# Fitting a minibinder to a helical site on a DUF2384 protein

A surface that mixes nonpolar side chains with arginines and carboxylates poses a chemical problem: a partner must displace water from the former without leaving the latter buried and unpaired. An 83-residue minibinder faced such a site on a DUF2384 domain-containing protein from Microvirga. All structures were predicted, and every binding outcome was inferred from them without measurement.

Target sequence: MSAAPAASIQSHDAAIVAKAVSRAAERLGLPGKVLGATIGLSEPSISRLKKGSYVLAPDSKSFELAILFLRAYRSLDAIVGGDATVAGRWLNSFNTALNARPVDAIQRITGLYQIIEYLDSRRAPL

Starting binder: EEIELSPEEKEDMARFLRIFDKYFPGAFYAEFERGNNPFATSDELREEAARASGSEKEQYLELYPEYYARFLRELLGDDDDEQ

Predicted starting complex, target first:
């Protein structure tokens, strides 16, 4: 099998990640501004991402941040048993271990890493 | 209703996991090993997940098909007619 053109392979991966990010943010109730700050995209780019018209290039920093965001989402979803309402409440409540609301911390890459580490270390309901 | 994952969904899941593993090697398996999945409510399933390793990872995915089907459909499923 010859390597498919890089754009073709990147388009499929980009589409999968873009769809997952958009859906995860919607389930969590994250405003577009927050998601944009989390993965390094402007609000218009987030709007295009949700419509499927923004190409999230796999070699971009935004793609890497999107994957990191999805890691956080996966961990949170597992803890709350798929209850998006509980997950959203956790994001908007001050967390003493993070010294921040997770919805605020997630907008900085250091805060996103702290959230992932926090979630991976805990299994109790939020 | 009997088919929880279509062939396309299984392919998308496999590709998603490959992408995820590229950036976070072993992170998906670490969750299995630690038993972080709240849907592992039976002691049998939780113990199987905690012991999963190497070639047993495919068996773990077989033990939790409804969780992965729900997760995949929520993030990757075809919901175009819900607009």
């Amino acid at each position: 099998m010859s390597a498919a053109p890089a754009a073709s392979i990147q388009s499929h991966d980009a589409a999968i990640v873009a769809k997952a990010v958009s859906r995860a943010a919607e389930r969590l109730g994250l405003p577009g501004k927050v998601l944009g700050a989390t993965i390094g995209l402007s609000e218009p780019s987030i709007s295009r991402l949700k419509k499927g018209s923004y190409v999230l290039a796999p070699d971009s920093k935004s793609f890497e941040l999107a994957i990191l965001f999805l890691r956080a989402y996966r961990s949170l979803d597992a803890i709350v048993g798929g209850d998006a309402t509980v997950a959203g409440r956790w994001l908007n409540s001050f967390n003493t271990a993070l010294n921040a609301r997770p919805v605020d911390a997630i907008q900085r890459i250091t805060g996103l890493y702290q959230i992932i580490e926090y979630l991976d270390s805990r299994r109790a309901p939020l | 209703e009997e088919i929880e994952l279509s062939p396309e969904e299984k392919e998308d899941m496999a590709r998603f996991l490959r992408i995820f593993d590229k950036y976070f090697p072993g992170a998906f398996y670490a969750e299995f090993e630690r038993g972080n999945n709240p849907f592992a409510t039976s002691d049998e399933l939780r113990e199987e997940a905690a012991r999963a390793s190497g070639s047993e990872k495919e068996q773990y995915l077989e033990l939790y098909p409804e969780y992965y089907a729900r997760f995949l459909r929520e993030l990757l499923g075809d919901d175009d007619d819900e607009q």

At each step, a script made several swaps in the parent, the best binder design so far.

## The loop after helix 1 and its surroundings

Step 1 combined Phe24Gln/Phe71Ile/Leu76Tyr, and predicted binding was lower. The swaps made a loop position polar and changed two hydrophobic side chains in helix 4. Neither design could be placed reliably on the target, so contacts offered no explanation. The starting design remained the parent.

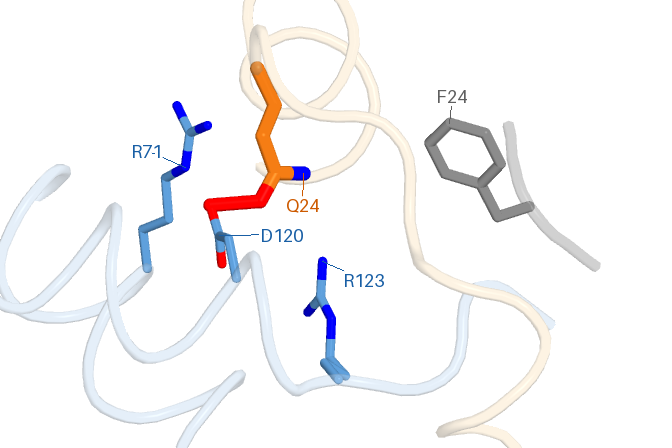
Phe24Gln is shown with the old binder laid onto the new pose, the old side chain gray, the new one orange, and target Arg71, Asp120 and Arg123 blue. Dashes in these pictures mark polar contacts in a single prediction; the text follows the consensus of the predictions, so the two can differ.

Step 2 introduced Ala27Phe/Gly77Ala, whose computed effect on binding was favorable. A defined pose emerged, with binder Phe27 in helix 2 against target Arg71 and Arg74, and binder loop residue Ala77 making a backbone hydrogen bond to target Arg23. An aromatic ring offers arginine a broad face that alanine lacks, a plausible benefit, although neither swap was tested alone. Both were kept.

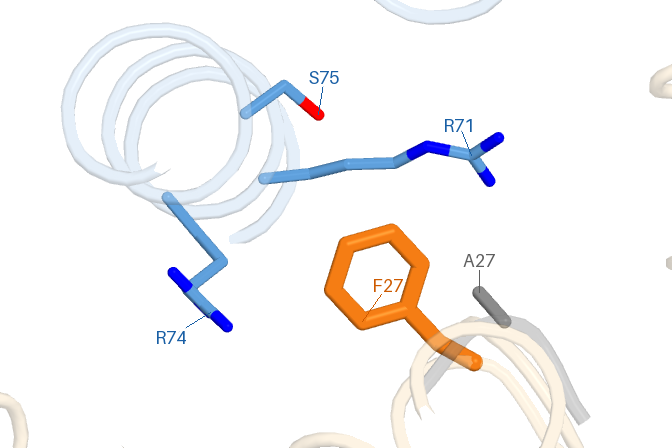
Ala27Phe is shown with target Arg71, Arg74 and Ser75.

Step 3 set Glu4Pro/Ala14Leu/Lys22Arg against the parent, and the predicted advantage went to the variant. Only Arg22, in helix 1, reached the target, grazing its Asp13 and Phe63. Elsewhere, binder Phe20 and Phe71 lost their packing against target Ile67 and Asp77, respectively. The contacts did not clearly explain the gain, but all three swaps were carried forward.

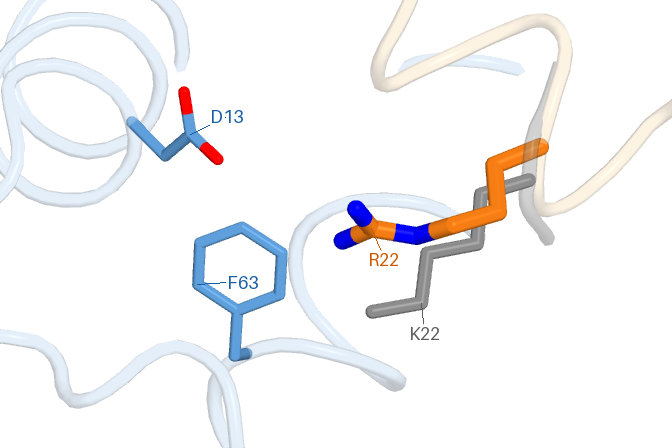
Lys22Arg is shown with target Asp13 and Phe63.

## The end of helix 4

In step 4, Phe28Tyr/Ser42Asn/Leu75Trp/Leu76Phe severely undermined the modelled interaction, and the parent stood. Its Leu75 lay among target Ala20, Arg23, Ala24 and Tyr73, whereas the variant had no dependable pose. Tryptophan may have been too bulky there, but the other swaps could also have contributed, including the hydroxyl added to binder Phe28 beside target Arg74.

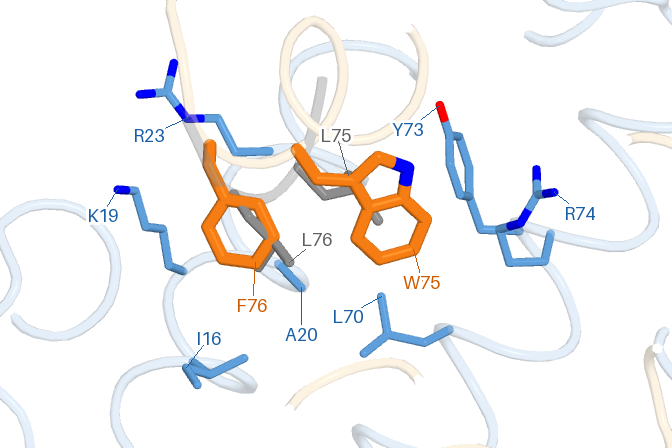
Leu75Trp and Leu76Phe are shown with target Ile16, Lys19, Ala20, Arg23, Leu70, Tyr73 and Arg74.

Step 5 tried Leu75Tyr/Asp79Gln, which the model predicted would greatly lower affinity. The pair put a large, polar-tipped ring in the leucine's place and removed the loop charge that had paired with target Arg23. Either change could explain why the pose became uncertain, and neither was kept.

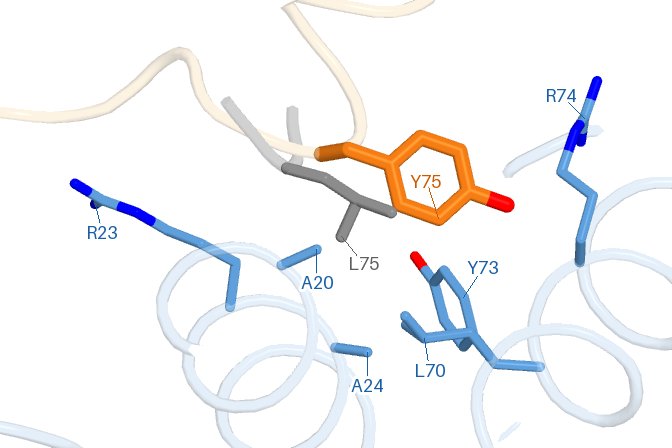
Leu75Tyr is shown with target Ala20, Arg23, Ala24, Leu70, Tyr73 and Arg74.

## The aromatic face of helix 1

Step 6 assessed Tyr23Phe/Tyr29Ile/Leu76Phe, and the computed verdict was strongly detrimental. Binder Phe23 still covered target Phe63, Glu64 and Ile67, while binder Phe76 added packing against target Ile16, Lys19 and Ala20. Binder Arg15 lost its hydrogen bond to target His12, and position 29 had no lasting contact in either design. These changes scarcely explained so large a decline. The parent was retained.

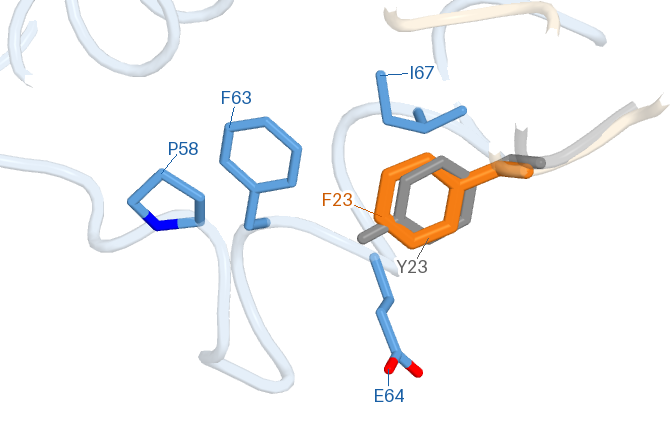
Tyr23Phe is shown with target Pro58, Phe63, Glu64 and Ile67.

For Glu8Ser/Lys10Glu/Phe20His/Tyr23Phe, all in helix 1, predicted binding in step 7 was far lower. The parent's Phe20 had rested against target Leu70 and Arg71, a surface that the smaller, more polar histidine may have covered poorly. The variant lacked a reliable pose and was discarded.

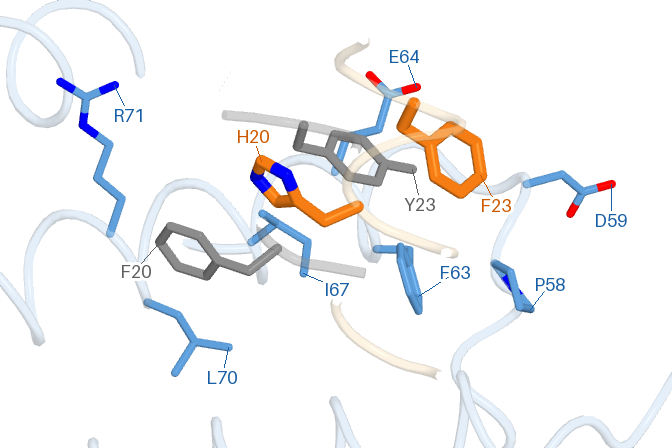
Tyr23Phe and Phe20His are shown with the variant laid onto the parent's pose, beside target Pro58, Asp59, Phe63, Glu64, Ile67, Leu70 and Arg71.

Step 8 introduced Phe20Tyr/Glu31Ser/Arg34Lys, whose computed effect was strongly unfavorable. The swaps added a hydroxyl to the same ring and removed the helix 2 carboxylate that had bridged target Arg74 and Arg123. Burying the hydroxyl or losing the salt bridges might explain why no convincing complex remained. The parent was unchanged.

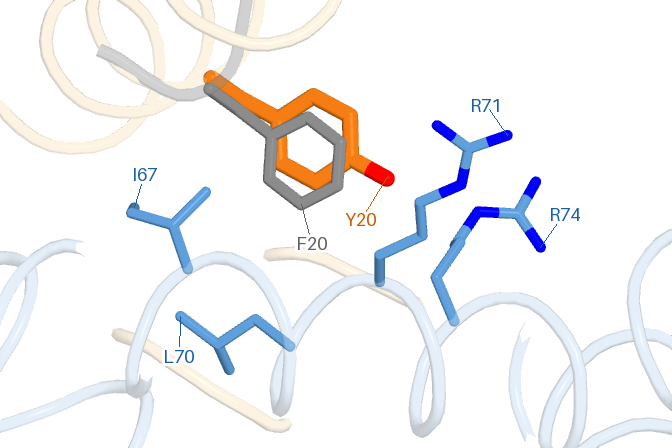
Phe20Tyr is shown with target Ile67, Leu70, Arg71 and Arg74.

## Helix 4 and the acidic tail

Step 9 compared Arg15Leu/Phe71Ile/Leu75Gln/Ala77Tyr with the parent, which held a large predicted advantage and stayed. Binder Arg15 had hydrogen-bonded to target His12, and binder Phe71 had lain against target Tyr73 and Arg74. Replacing both while making position 75 polar probably disturbed several contacts at once, and the variant could not be positioned with confidence.

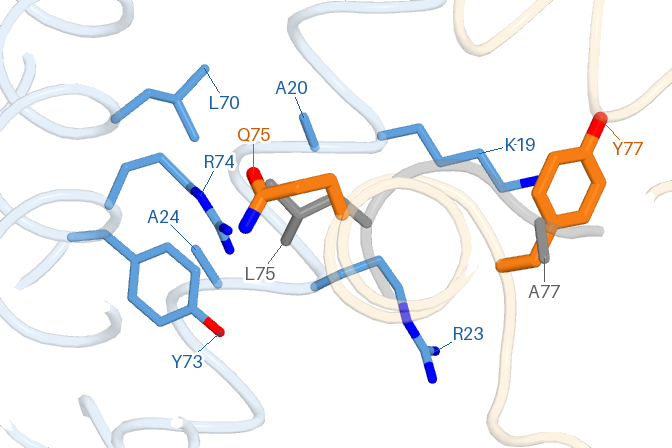
Leu75Gln and Ala77Tyr are shown with target Lys19, Ala20, Arg23, Ala24, Leu70, Tyr73 and Arg74.

In step 10, Leu75Phe/Asp78Ser greatly weakened the modelled interaction. Phenylalanine preserved hydrophobicity but replaced a branched side chain with a flat ring, while serine removed a salt bridge to target Lys19. Either shape or charge could therefore have cost the design its defined pose. Both swaps were dropped.

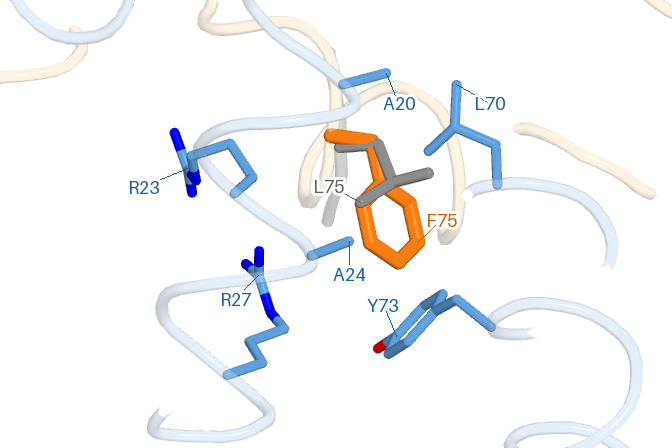
Leu75Phe is shown with target Ala20, Arg23, Ala24, Arg27, Leu70 and Tyr73.

## The end of helix 1 and adjoining contacts

Step 11 tried Leu5Pro/Tyr23Phe/Phe24Gln/Gly54Pro, which the model predicted would raise affinity. Binder Phe24 had touched target Ile67, Leu68 and Arg71. Glutamine kept only the arginine contact but added a hydrogen bond, perhaps a better match for that charged group. Binder Phe23 preserved the tyrosine's packing, Phe20 regained target Ile67, and Arg15 lost its hydrogen bond to target His12. The prolines made no lasting target contact, though they may have stiffened the binder. All four swaps were kept, with no way to divide the credit.

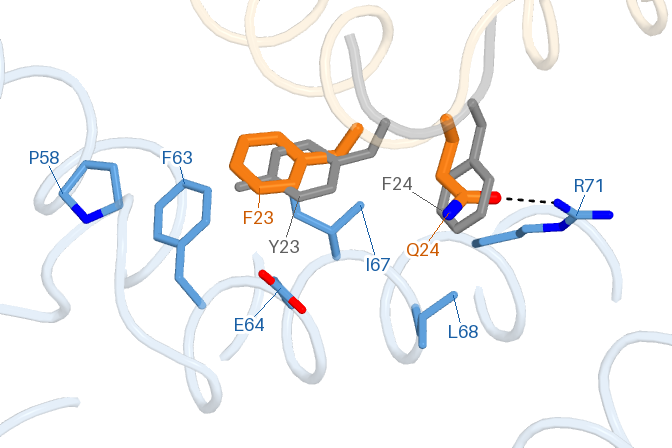
Tyr23Phe and Phe24Gln are shown with target Pro58, Phe63, Glu64, Ile67, Leu68 and Arg71.

Step 12 assessed Ile19Val/Glu74Asp/Ala77Leu/Glu82Asn, and the computed verdict was detrimental. Binder Val19 still met target Asp13, Val17 and Phe63. Binder Asp74 kept the salt bridge to target Arg27 and added a backbone hydrogen bond to target Arg23. The shorter side chains may have fitted less snugly, but the contacts themselves did not explain the decline. The parent stood.

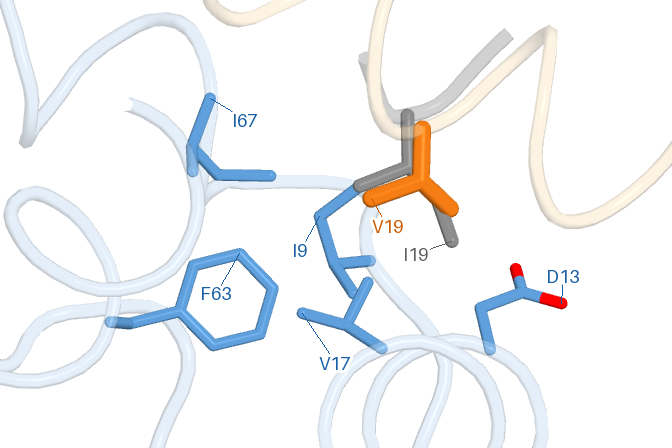
Ile19Val is shown with target Ile9, Asp13, Val17, Phe63 and Ile67.

For Ile19Phe/Phe20Leu/Ala40Ser/Arg70Gln in step 13, predicted binding was far lower. Enlarging position 19 while shrinking position 20 reshaped the face of helix 1 that had met target Val17, Phe63, Ile67 and Leu70. Binder Arg70 had also paired with target Asp77. Poorer packing or the missing charge may have left the pose unresolved, and the variant was discarded.

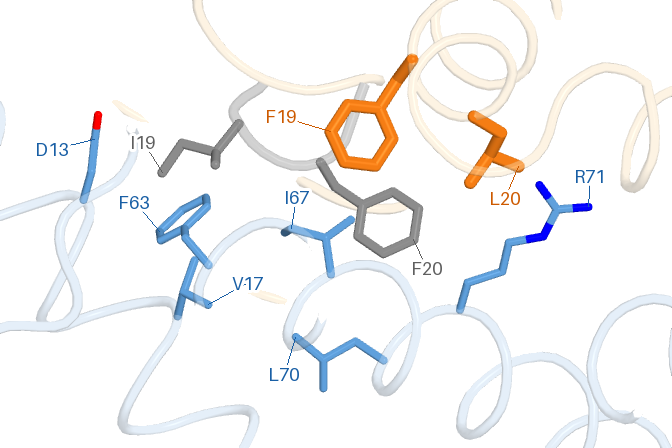
Ile19Phe and Phe20Leu are shown with the variant laid onto the parent's pose, beside target Asp13, Val17, Phe63, Ile67, Leu70 and Arg71.

Step 14 introduced Phe23Lys/Phe28Trp/Glu31Gln/Leu75Asp, with a strongly unfavorable computed effect. Charges replaced two hydrophobic contact residues, and the binder's partner for target Arg74 and Arg123 became neutral. Stripping water from unpaired charges is costly, which could explain the absence of a credible pose. None of these swaps was kept.

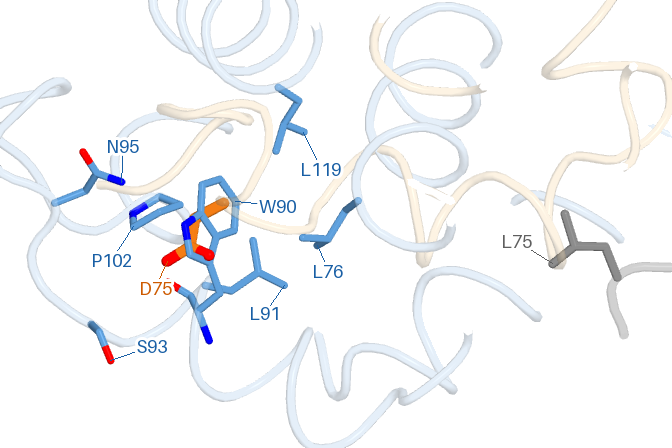
Leu75Asp is shown with the variant laid onto the parent's pose, with target Leu76, Trp90, Leu91, Ser93, Asn95, Pro102 and Leu119 drawn.

## Outside the contact surface

Step 15 set Tyr29Ile/Ala50Leu against the parent, which kept its place by a wide predicted margin. Neither original residue, in helices 2 and 3, consistently touched the target, yet the variant had no reliable pose. An effect on the binder's own fold was possible. Tyr29Ile had also appeared in step 6, making it a suspect, although it was never isolated.

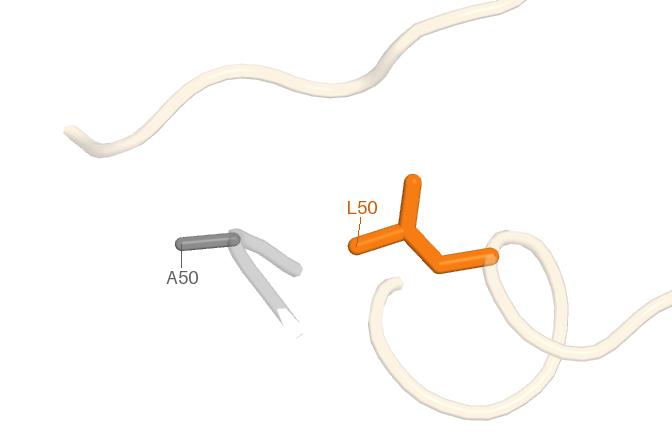
Ala50Leu is shown with the variant laid onto the parent's pose and no target residue close enough to draw.

In step 16, Ile3Arg/Glu8Ser reinforced the modelled interaction, and both swaps were kept. These positions, in the opening loop and helix 1, made no lasting target contact before or after, and binder Arg15 lost a salt bridge to target Asp13. The contacts left the gain unexplained.

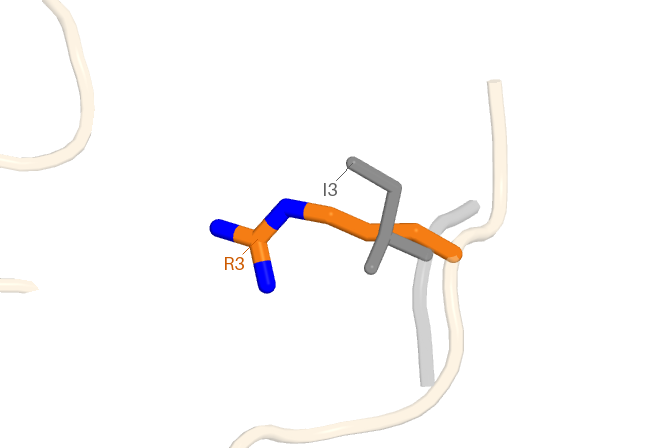
Ile3Arg is shown with no target residue close enough to draw.

## Around target Ile16 and Ala20

Step 17 tried Ser53Thr/Leu76Phe, which the model predicted would lower affinity. Binder position 76 traded a backbone hydrogen bond to target Lys19 for packing against target Ile16 and Ala20, while loop position 53 stayed out of contact. Binder Arg15 recovered its salt bridge, but Leu75 lost contact with target Tyr73, suggesting that the new ring had shifted its neighbor. The parent was retained.

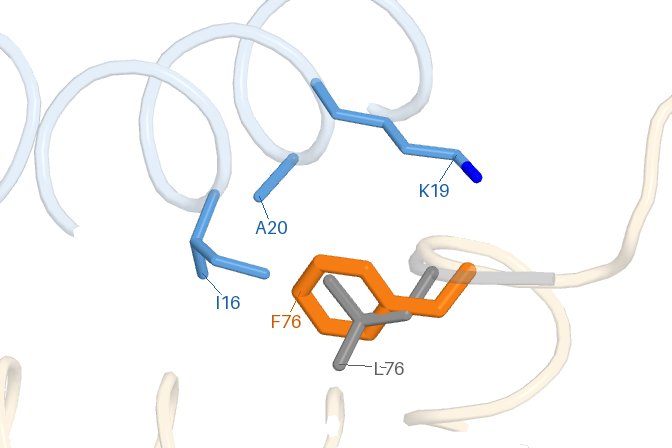
Leu76Phe is shown with target Ile16, Lys19 and Ala20.

Step 18 assessed Asp12Asn/Arg15Tyr/Glu31Tyr/Leu75Ala, and the computed verdict was strongly detrimental. The first two swaps changed helix 1 residues lying against target Ile16, and the third removed the salt bridges to target Arg74 and Arg123. Alanine was probably too small to fill the leucine's space. No trustworthy pose remained, and the parent stood.

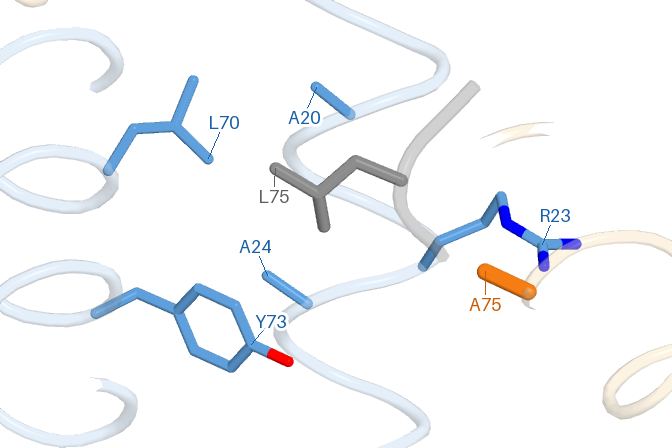
Leu75Ala is shown with the variant laid onto the parent's pose, beside target Ala20, Arg23, Ala24, Leu70 and Tyr73.

## The interface as a whole

The best design arose in step 16 and also carried the swaps from steps 2, 3 and 11. Its predicted binding was far better than that of the start, and its interface was modelled with confidence.

Final binder: EERPPSPSEKEDMLRFLRIFDRFQPGFFYAEFERGNNPFATSDELREEAARASPSEKEQYLELYPEYYARFLRELLADDDDEQ

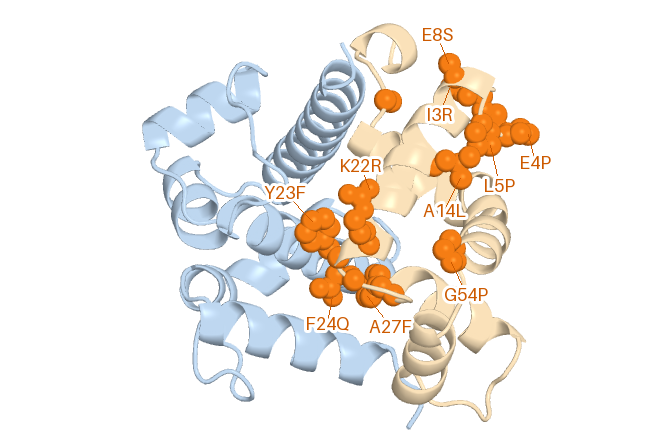
The final complex is shown with the target pale blue, the binder pale orange, and side chains that differ from the start as orange spheres.

The predictions favored hydrophobic packing bordered by complementary polar groups. Binder Phe16, Ile19, Phe20 and Phe23 covered a patch including target Ile16, Val17, Phe63, Ile67 and Leu70, while binder Phe71 and Leu75 met target Tyr73. The target's Arg71 and Arg74 were served by aromatic rings at binder positions 27 and 28 and a hydrogen-bonding glutamine at 24. Binder carboxylates supplied salt bridges: Glu31 to target Arg74 and Arg123, Glu74 to target Arg27, Asp78 to target Lys19, and Glu82 to target Arg23.

The predictions disfavored every variant that replaced binder Ile19, Phe20, Tyr29, Glu31 or Leu75, put an aromatic ring at 76, or neutralized a tail aspartate. Because swaps always came in groups, these preferences remained inferences. Taken together, they favored keeping a medium-sized, branched hydrophobic residue at 75, a closely fitted nonpolar face on helix 1, and acidic partners for the target's basic side chains.